# Shaping a minibinder against a STAS domain

A tyrosine, with a flat ring to lean against and a hydroxyl able to form hydrogen bonds, marks the largely helical site considered here. The target is a STAS domain-containing protein from Desulfobacterales, possibly a single domain of it, and the binder is an 81-residue miniprotein. Structures and outcomes alike are computed, and no experiment supports these judgements of interface quality.

Target sequence: MNIREIDSGLILTLPPECTIAKAEADTDRIRAMISGDIKQIELRTEAVKEMDTAYLQMLLSLKTTAERKGIPFPVSGVSAEIKRVCELYGVEIQCKEMNNVKNNHDR

Starting binder: GFKELIIKLERVWLQNESNIEIAAEASLEVIKELKKVAKTKKQKEIINKLEEEAEEALAKGEHPFGPGKNFFKLVEELKAQ

Structure prediction before any mutation:
Amino acid sequence: MNIREIDSGLILTLPPECTIAKAEADTDRIRAMISGDIKQIELRTEAVKEMDTAYLQMLLSLKTTAERKGIPFPVSGVSAEIKRVCELYGVEIQCKEMNNVKNNHDR
Amino acid sequence: GFKELIIKLERVWLQNESNIEIAAEASLEVIKELKKVAKTKKQKEIINKLEEEAEEALAKGEHPFGPGKNFFKLVEELKAQ
Repeated sequence: MNIREIDSGLILTLPPECTIAKAEADTDRIRAMISGDIKQIELRTEAVKEMDTAYLQMLLSLKTTAERKGIPFPVSGVSAEIKRVCELYGVEIQCKEMNNVKNNHDR
Repeated sequence: GFKELIIKLERVWLQNESNIEIAAEASLEVIKELKKVAKTKKQKEIINKLEEEAEEALAKGEHPFGPGKNFFKLVEELKAQ
């Protein structure tokens, strides 16, 4: 996971392959940063092509932590894989699309 | 079937993060069904370890994800069988 800290927020950009080995390392990195005074956590998911359940569990735990701390947790760039795993397991990571741009409302 | 029971096992924990007792008890029931349909010695070994992790989660009231926990790692191993 790429983690970028700006002023009072975190931008978390998920990798194409979200696996259990990465979940453990990413949890430690995020836990260390979230102990500070963070005002927002933005999750960017557009690149995700594969996600196992350990990584999904890590994201759900992060969402719960953010909710308990009153930290906004916006999610952007929902990939087809994110939709698939959320539907398969009946969970949500707050998949909200940005401004709806209709491709070719054609014609 | 065996793959569907693994998905049920995963859903139990993913959907019940805050309700450890409910999730652990439900997962132990799914594990009982997995034991009935396991075919190989390796599958049975992994399922027994999953049972141990779920029993510990129930006893301690702790989610089986995190440092020193192997539950989700064992689930991935089971899927690879």

Every substitution is made in the binder, and each variant is compared with the running best, initially the starting design.

## 1. Variant I7→K

I7→K is predicted to weaken binding greatly. The isoleucine, in helix 1, rests against target Y89, whereas the variant has no reliable placement on the target. A charged lysine is probably a poor partner for this ring.

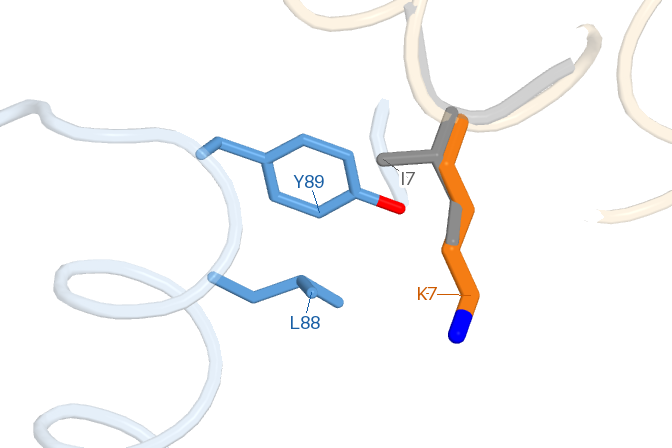
I7→K laid onto the earlier pose near target L88 and Y89, with the old side chain gray, the new one orange and target residues blue. Each close-up shows one of several predicted models, with close polar atoms joined by dashes; the discussion ignores those that don't recur across predictions.

## 2. Variant E10→H

With E10→H, predicted binding is far weaker. The glutamate in helix 1 lies against target T53 and Y89 and hydrogen-bonds to both. Histidine yields no dependable pose, perhaps because its rigid ring cannot reproduce the carboxylate's geometry.

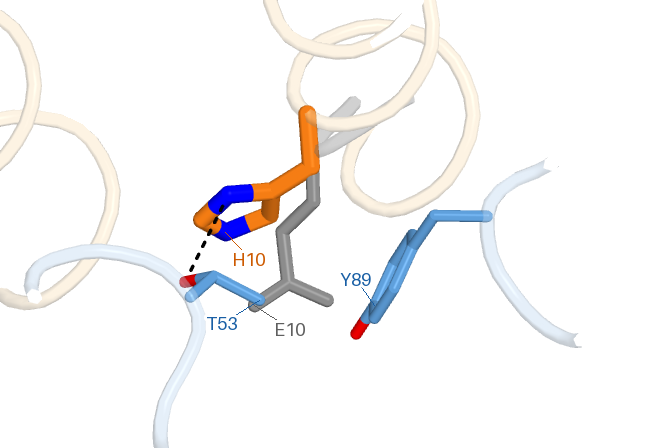
E10→H beside target T53 and Y89.

## 3. Variant L14→S

L14→S ranks far worse. This helix 1 leucine nestles among target T53, L56, Q57, L60 and Y89. Small, polar serine would leave that partly hydrophobic patch unfilled, which may explain why the complex becomes uncertain.

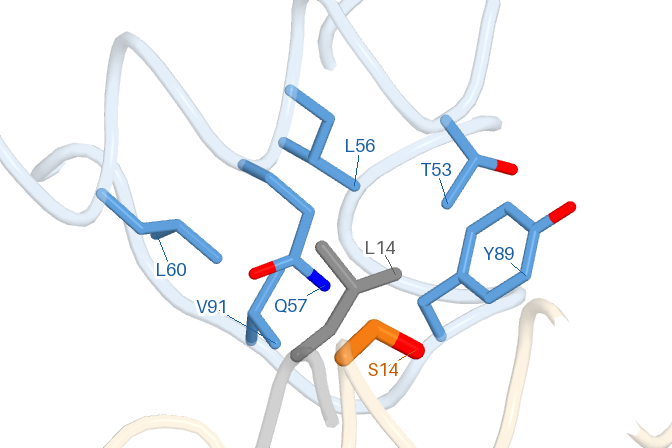
L14→S among target T53, L56, Q57, L60, Y89 and V91.

## 4. Variant P64→S

P64→S is predicted to improve binding greatly and becomes the running best. The loop proline has no lasting target contact, while serine makes a backbone hydrogen bond to target S61. Replacing proline frees a backbone NH and relaxes the chain, which plausibly lets the loop settle differently.

Binder E17 gains contacts with target Q57 and L60, including a hydrogen bond to Q57, and binder F65 now sits in a groove around R31, M58 and L62. The binder gives up the hydrogen bonds from E17 to T64 and from H63 to Q57, and I7 draws away from Y89.

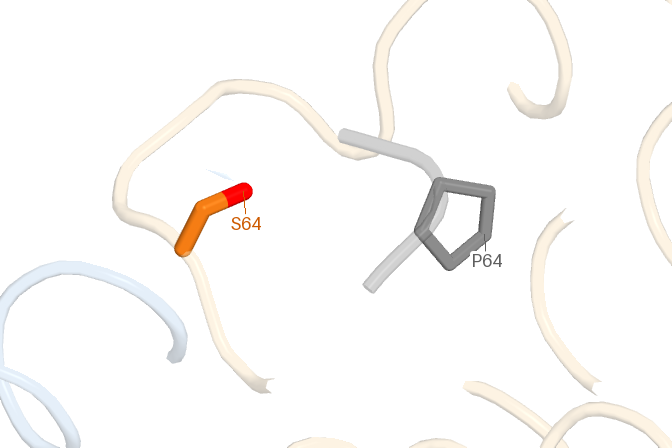
P64→S with the old binder laid onto the new pose and no target residue close enough to draw.

## 5. Variant E17→Y, F65→N, E76→Q

Combining E17→Y, F65→N and E76→Q gives a far poorer predicted binder. Loop residue 17 loses its hold on target Q57 and L60 and only grazes S61. Asparagine abandons the groove where F65 meets target T27, I30, R31, M58, S61, L62 and T65. In helix 4, glutamine removes a negative charge near target D52 and hydrogen-bonds to T53. The vacated groove is a likely cost, though the effects cannot be separated.

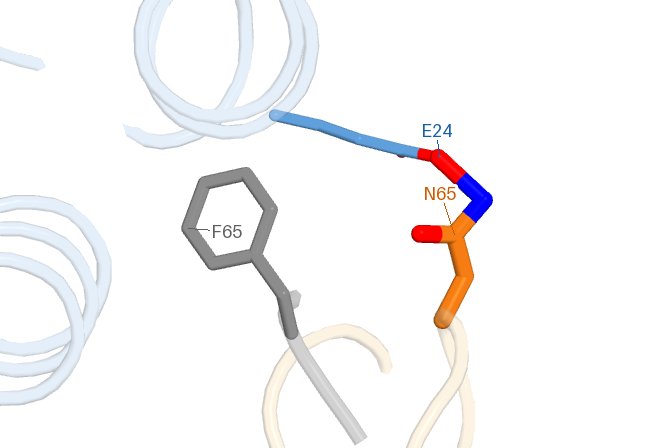
F65→N near target E24, with the old binder laid onto the new pose.

## 6. Variant E10→V, R11→P, F65→E

E10→V, R11→P and F65→E together are predicted to impair binding severely, and no trustworthy pose emerges. Valine cannot make the hydrogen bonds of E10. Proline may distort helix 1 where R11 touches target Y89 and bonds to the L88 backbone, while glutamate brings charge to a largely nonpolar groove. Any of these could be responsible.

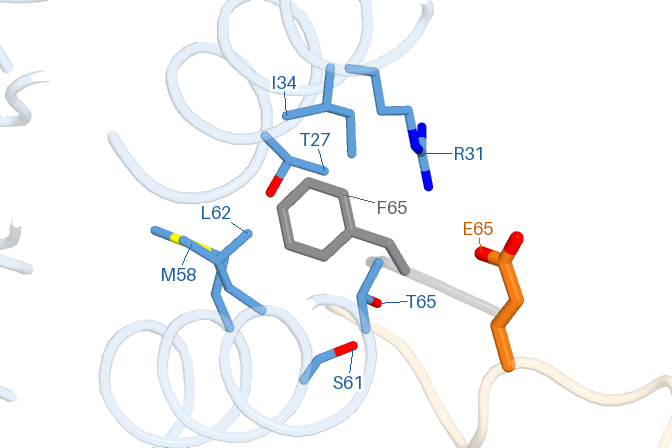
F65→E laid onto the earlier pose among target T27, R31, I34, M58, S61, L62 and T65.

## 7. Variant Q15→Y, F65→L, E76→D

The variant carrying Q15→Y, F65→L and E76→D ranks far worse, with its position on the target unresolved. Q15, in helix 1, had hydrogen-bonded to the backbone of target Y89 and touched V91. Leucine offers the groove less surface than phenylalanine, and aspartate retains the negative charge that lay near target D52. The loss cannot be assigned to one substitution.

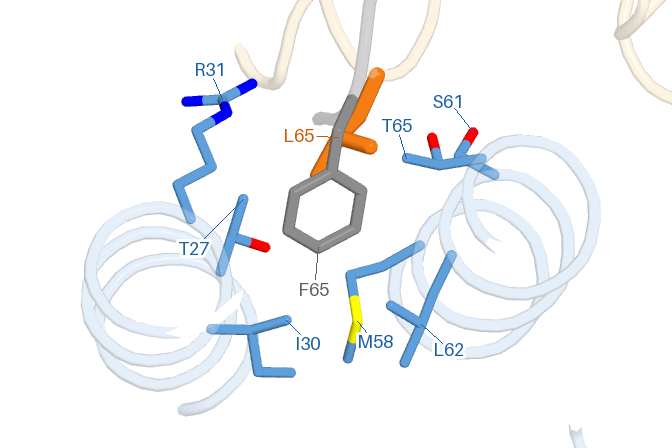
F65→L among target T27, I30, R31, M58, S61, L62 and T65.

## 8. Variant I47→L

Predicted binding is weaker with I47→L. Neither side chain at this helix 3 position has a sustained contact with the target, so the interface does not explain the result.

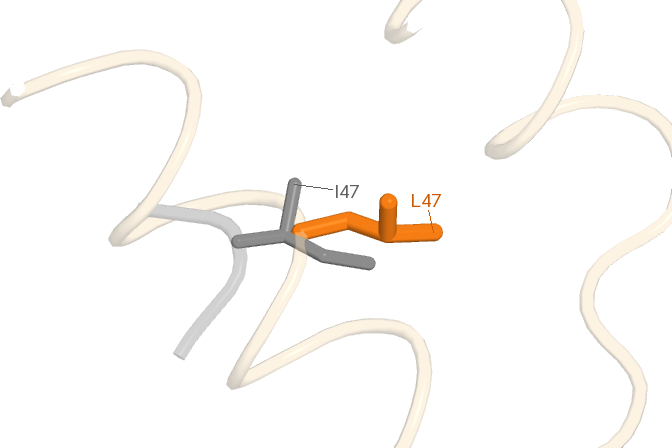
I47→L, with no target residue near enough to draw.

## 9. Variant L14→Y, E17→Y, K73→F

L14→Y, E17→Y and K73→F are jointly predicted to weaken binding sharply, leaving no credible complex. The tyrosines may crowd the surface around target Q57 and L60, which both original residues touch. K73, in helix 4, had only brushed target I20. Their individual contributions remain unknown.

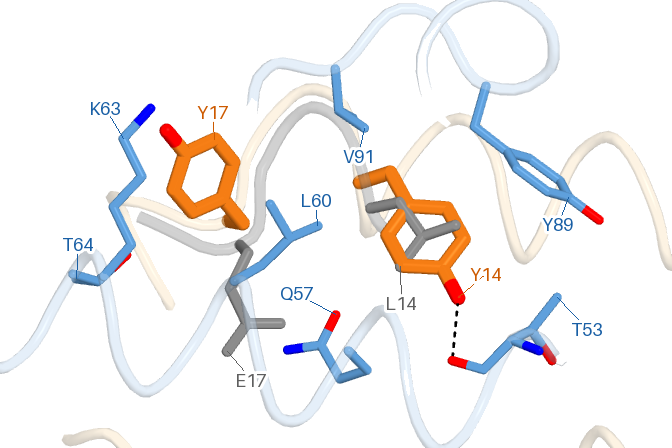
L14→Y and E17→Y near target T53, Q57, L60, K63, T64, Y89 and V91.

## 10. Variant L14→Q

L14→Q makes a far poorer predicted binder, again without a settled pose. Glutamine is close to leucine in size but presents a polar amide to target L56, L60 and Y89. Alongside the serine result, this suggests that position 14 needs hydrophobic character as well as volume.

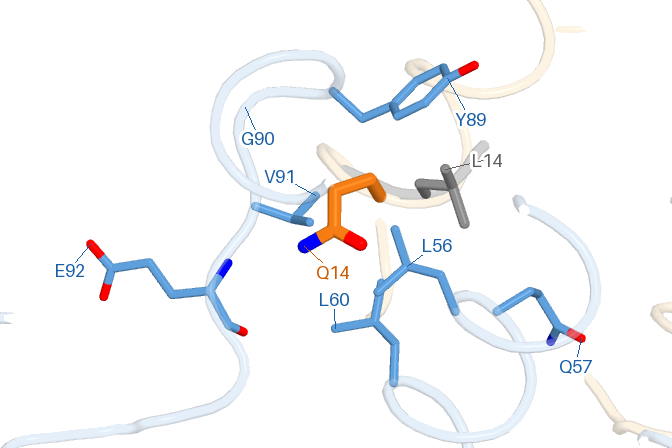
L14→Q laid onto the earlier pose near target L56, Q57, L60, Y89, G90, V91 and E92.

## 11. Variant F72→V

F72→V is predicted to impair binding heavily. The helix 4 phenylalanine covers target T53, A54 and Q57, but valine no longer reaches T53. Binder P67 gains a backbone hydrogen bond to Q57 as G66 loses one, and contacts of E17 with Q57 and H63 with S61 disappear. The large ring appears to support the surrounding interface.

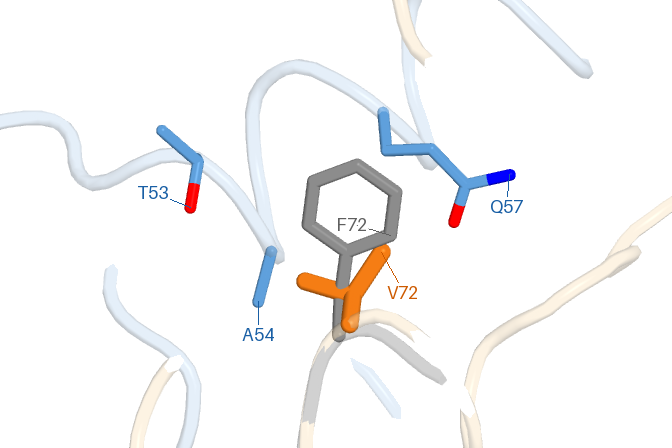
F72→V against target T53, A54 and Q57.

## 12. Variant I7→F, V75→I, E76→M

I7→F, V75→I and E76→M together are predicted to strengthen binding, and all are carried forward. Where I7 only skims target Y89, phenylalanine lies against both L88 and Y89. Methionine keeps the contact of E76 with target I20, removes the like charge near D52, and fits against D52, T53 and A54. Binder F65 also reaches target I34, while position 75 in helix 4 stays out of steady contact. Broader packing and reduced repulsion are plausible causes, but no substitution is tested alone.

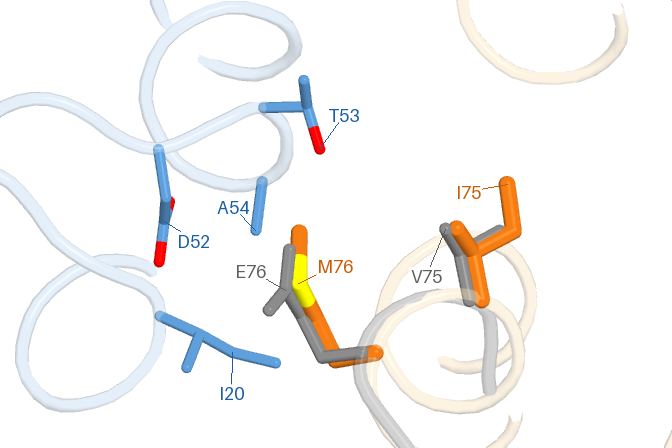
E76→M and V75→I, with target I20, D52, T53 and A54.

## 13. Variant L74→H

L74→H leaves predicted binding essentially unchanged and is not retained. Neither leucine nor histidine at this helix 4 position consistently touches the target.

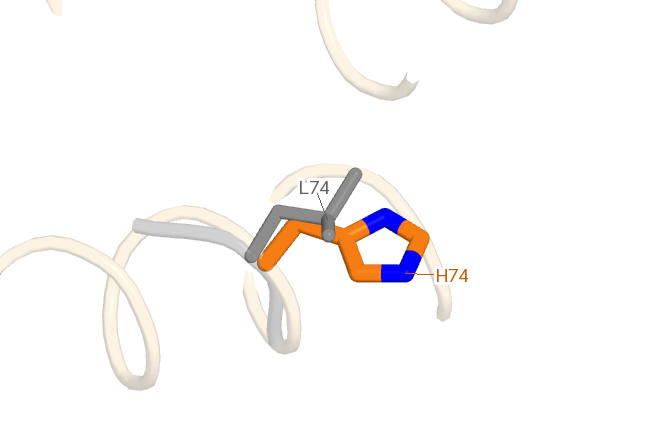
L74→H, with no target residue within drawing distance.

## 14. Variant A26→E

A26→E ranks level with the running best, which stays in place. This helix 2 position is outside the interface before and after. Binder M76 loses contact with target A54, at no evident cost.

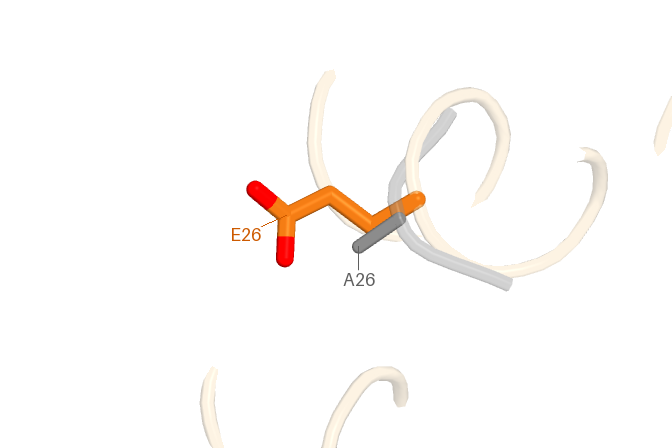
A26→E, too far from the target for any of its residues to be drawn.

## 15. Variant E17→L

Predicted binding is much weaker after E17→L. Leucine still touches target Q57 and L60, but lacks the glutamate's hydrogen bonds to Q57 and S61. Binder L14 also loses target L56, and binder K73 loses I20. Nonpolar contact apparently cannot replace polar anchoring here.

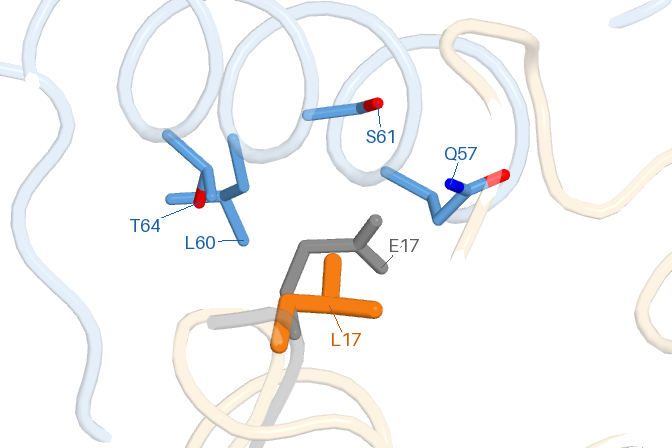
E17→L beside target Q57, L60, S61 and T64.

## 16. Variant K69→L

K69→L is a better predicted binder and becomes the running best. The helix 4 lysine has no persistent target contact, whereas leucine settles against target A23 and E24 and its backbone hydrogen-bonds to Q57. These gains seem to outweigh the loss of binder F65's contact with target T65 and of G66's backbone bond to S61.

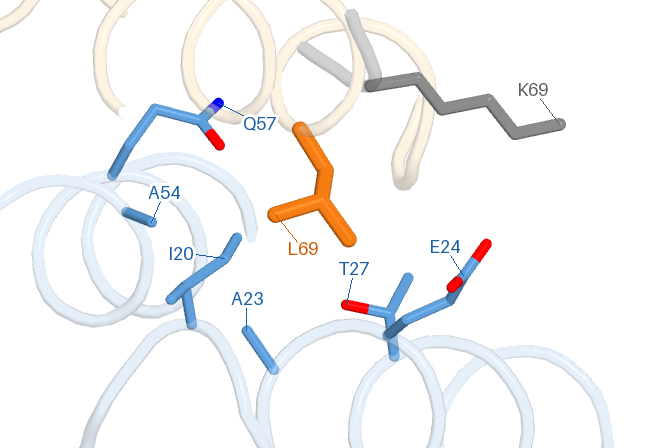
K69→L near target I20, A23, E24, T27, A54 and Q57.

## 17. Variant E29→K

E29→K makes little difference to predicted binding and is not kept. The charge reverses at a helix 2 position where neither residue engages the target.

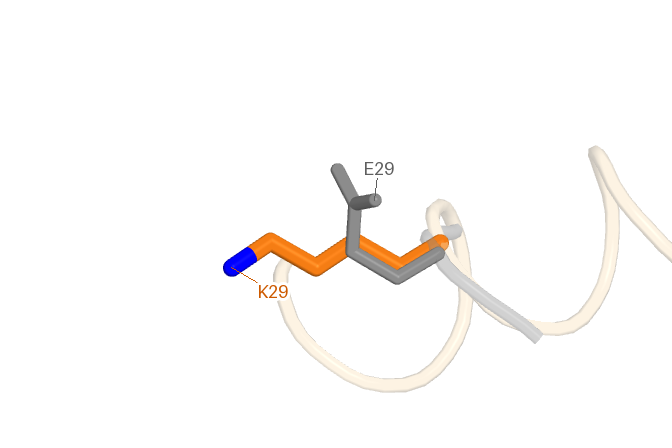
E29→K, with no target residue close enough to show.

## What the predictions favor

The overall best is variant 16, which carries I7→F, P64→S, K69→L, V75→I and E76→M. It ranks far better than the start, and its predicted interface is confident.

Final binder: GFKELIFKLERVWLQNESNIEIAAEASLEVIKELKKVAKTKKQKEIINKLEEEAEEALAKGEHSFGPGLNFFKLIMELKAQ

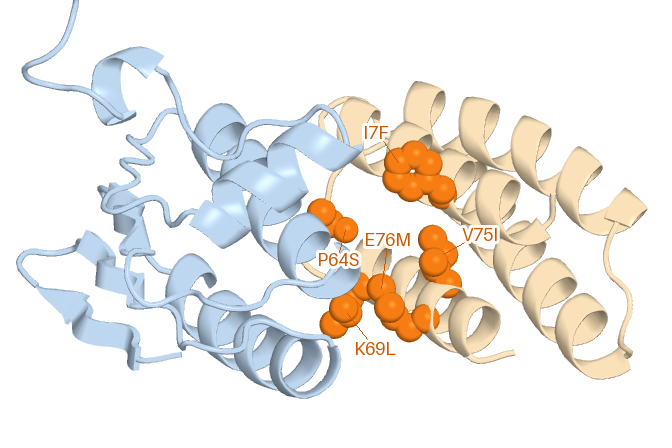
The final complex, with the target pale blue, the binder pale orange and side chains that differ from the start as orange spheres.

Around target Y89, the predictions favor a hydrophobic leucine at binder position 14 and a glutamate at 10 that hydrogen-bonds to both T53 and Y89. R11 and Q15 add contacts there, although neither is varied alone. In the loops, they favor glutamate at 17 for target Q57 and S61, and serine over proline at 64. F65 fills the groove by target I30, M58 and L62, and every variant replacing it ranks far worse, always with other substitutions present.

Along helix 4, the preferred side chains are a large ring at 72, over target T53, A54 and Q57, and leucine at 69, against A23 and E24. Neutral methionine at 76, near target D52, and phenylalanine at 7, against L88 and Y89, are supported only as part of a group.

The predictions argue against lysine at 7, polar residues at 14, a smaller side chain at 72, and giving up the carboxylates at 10 and 17. Positions away from the interface offer no gain when changed alone, and even a conservative substitution at 47 carries a predicted cost.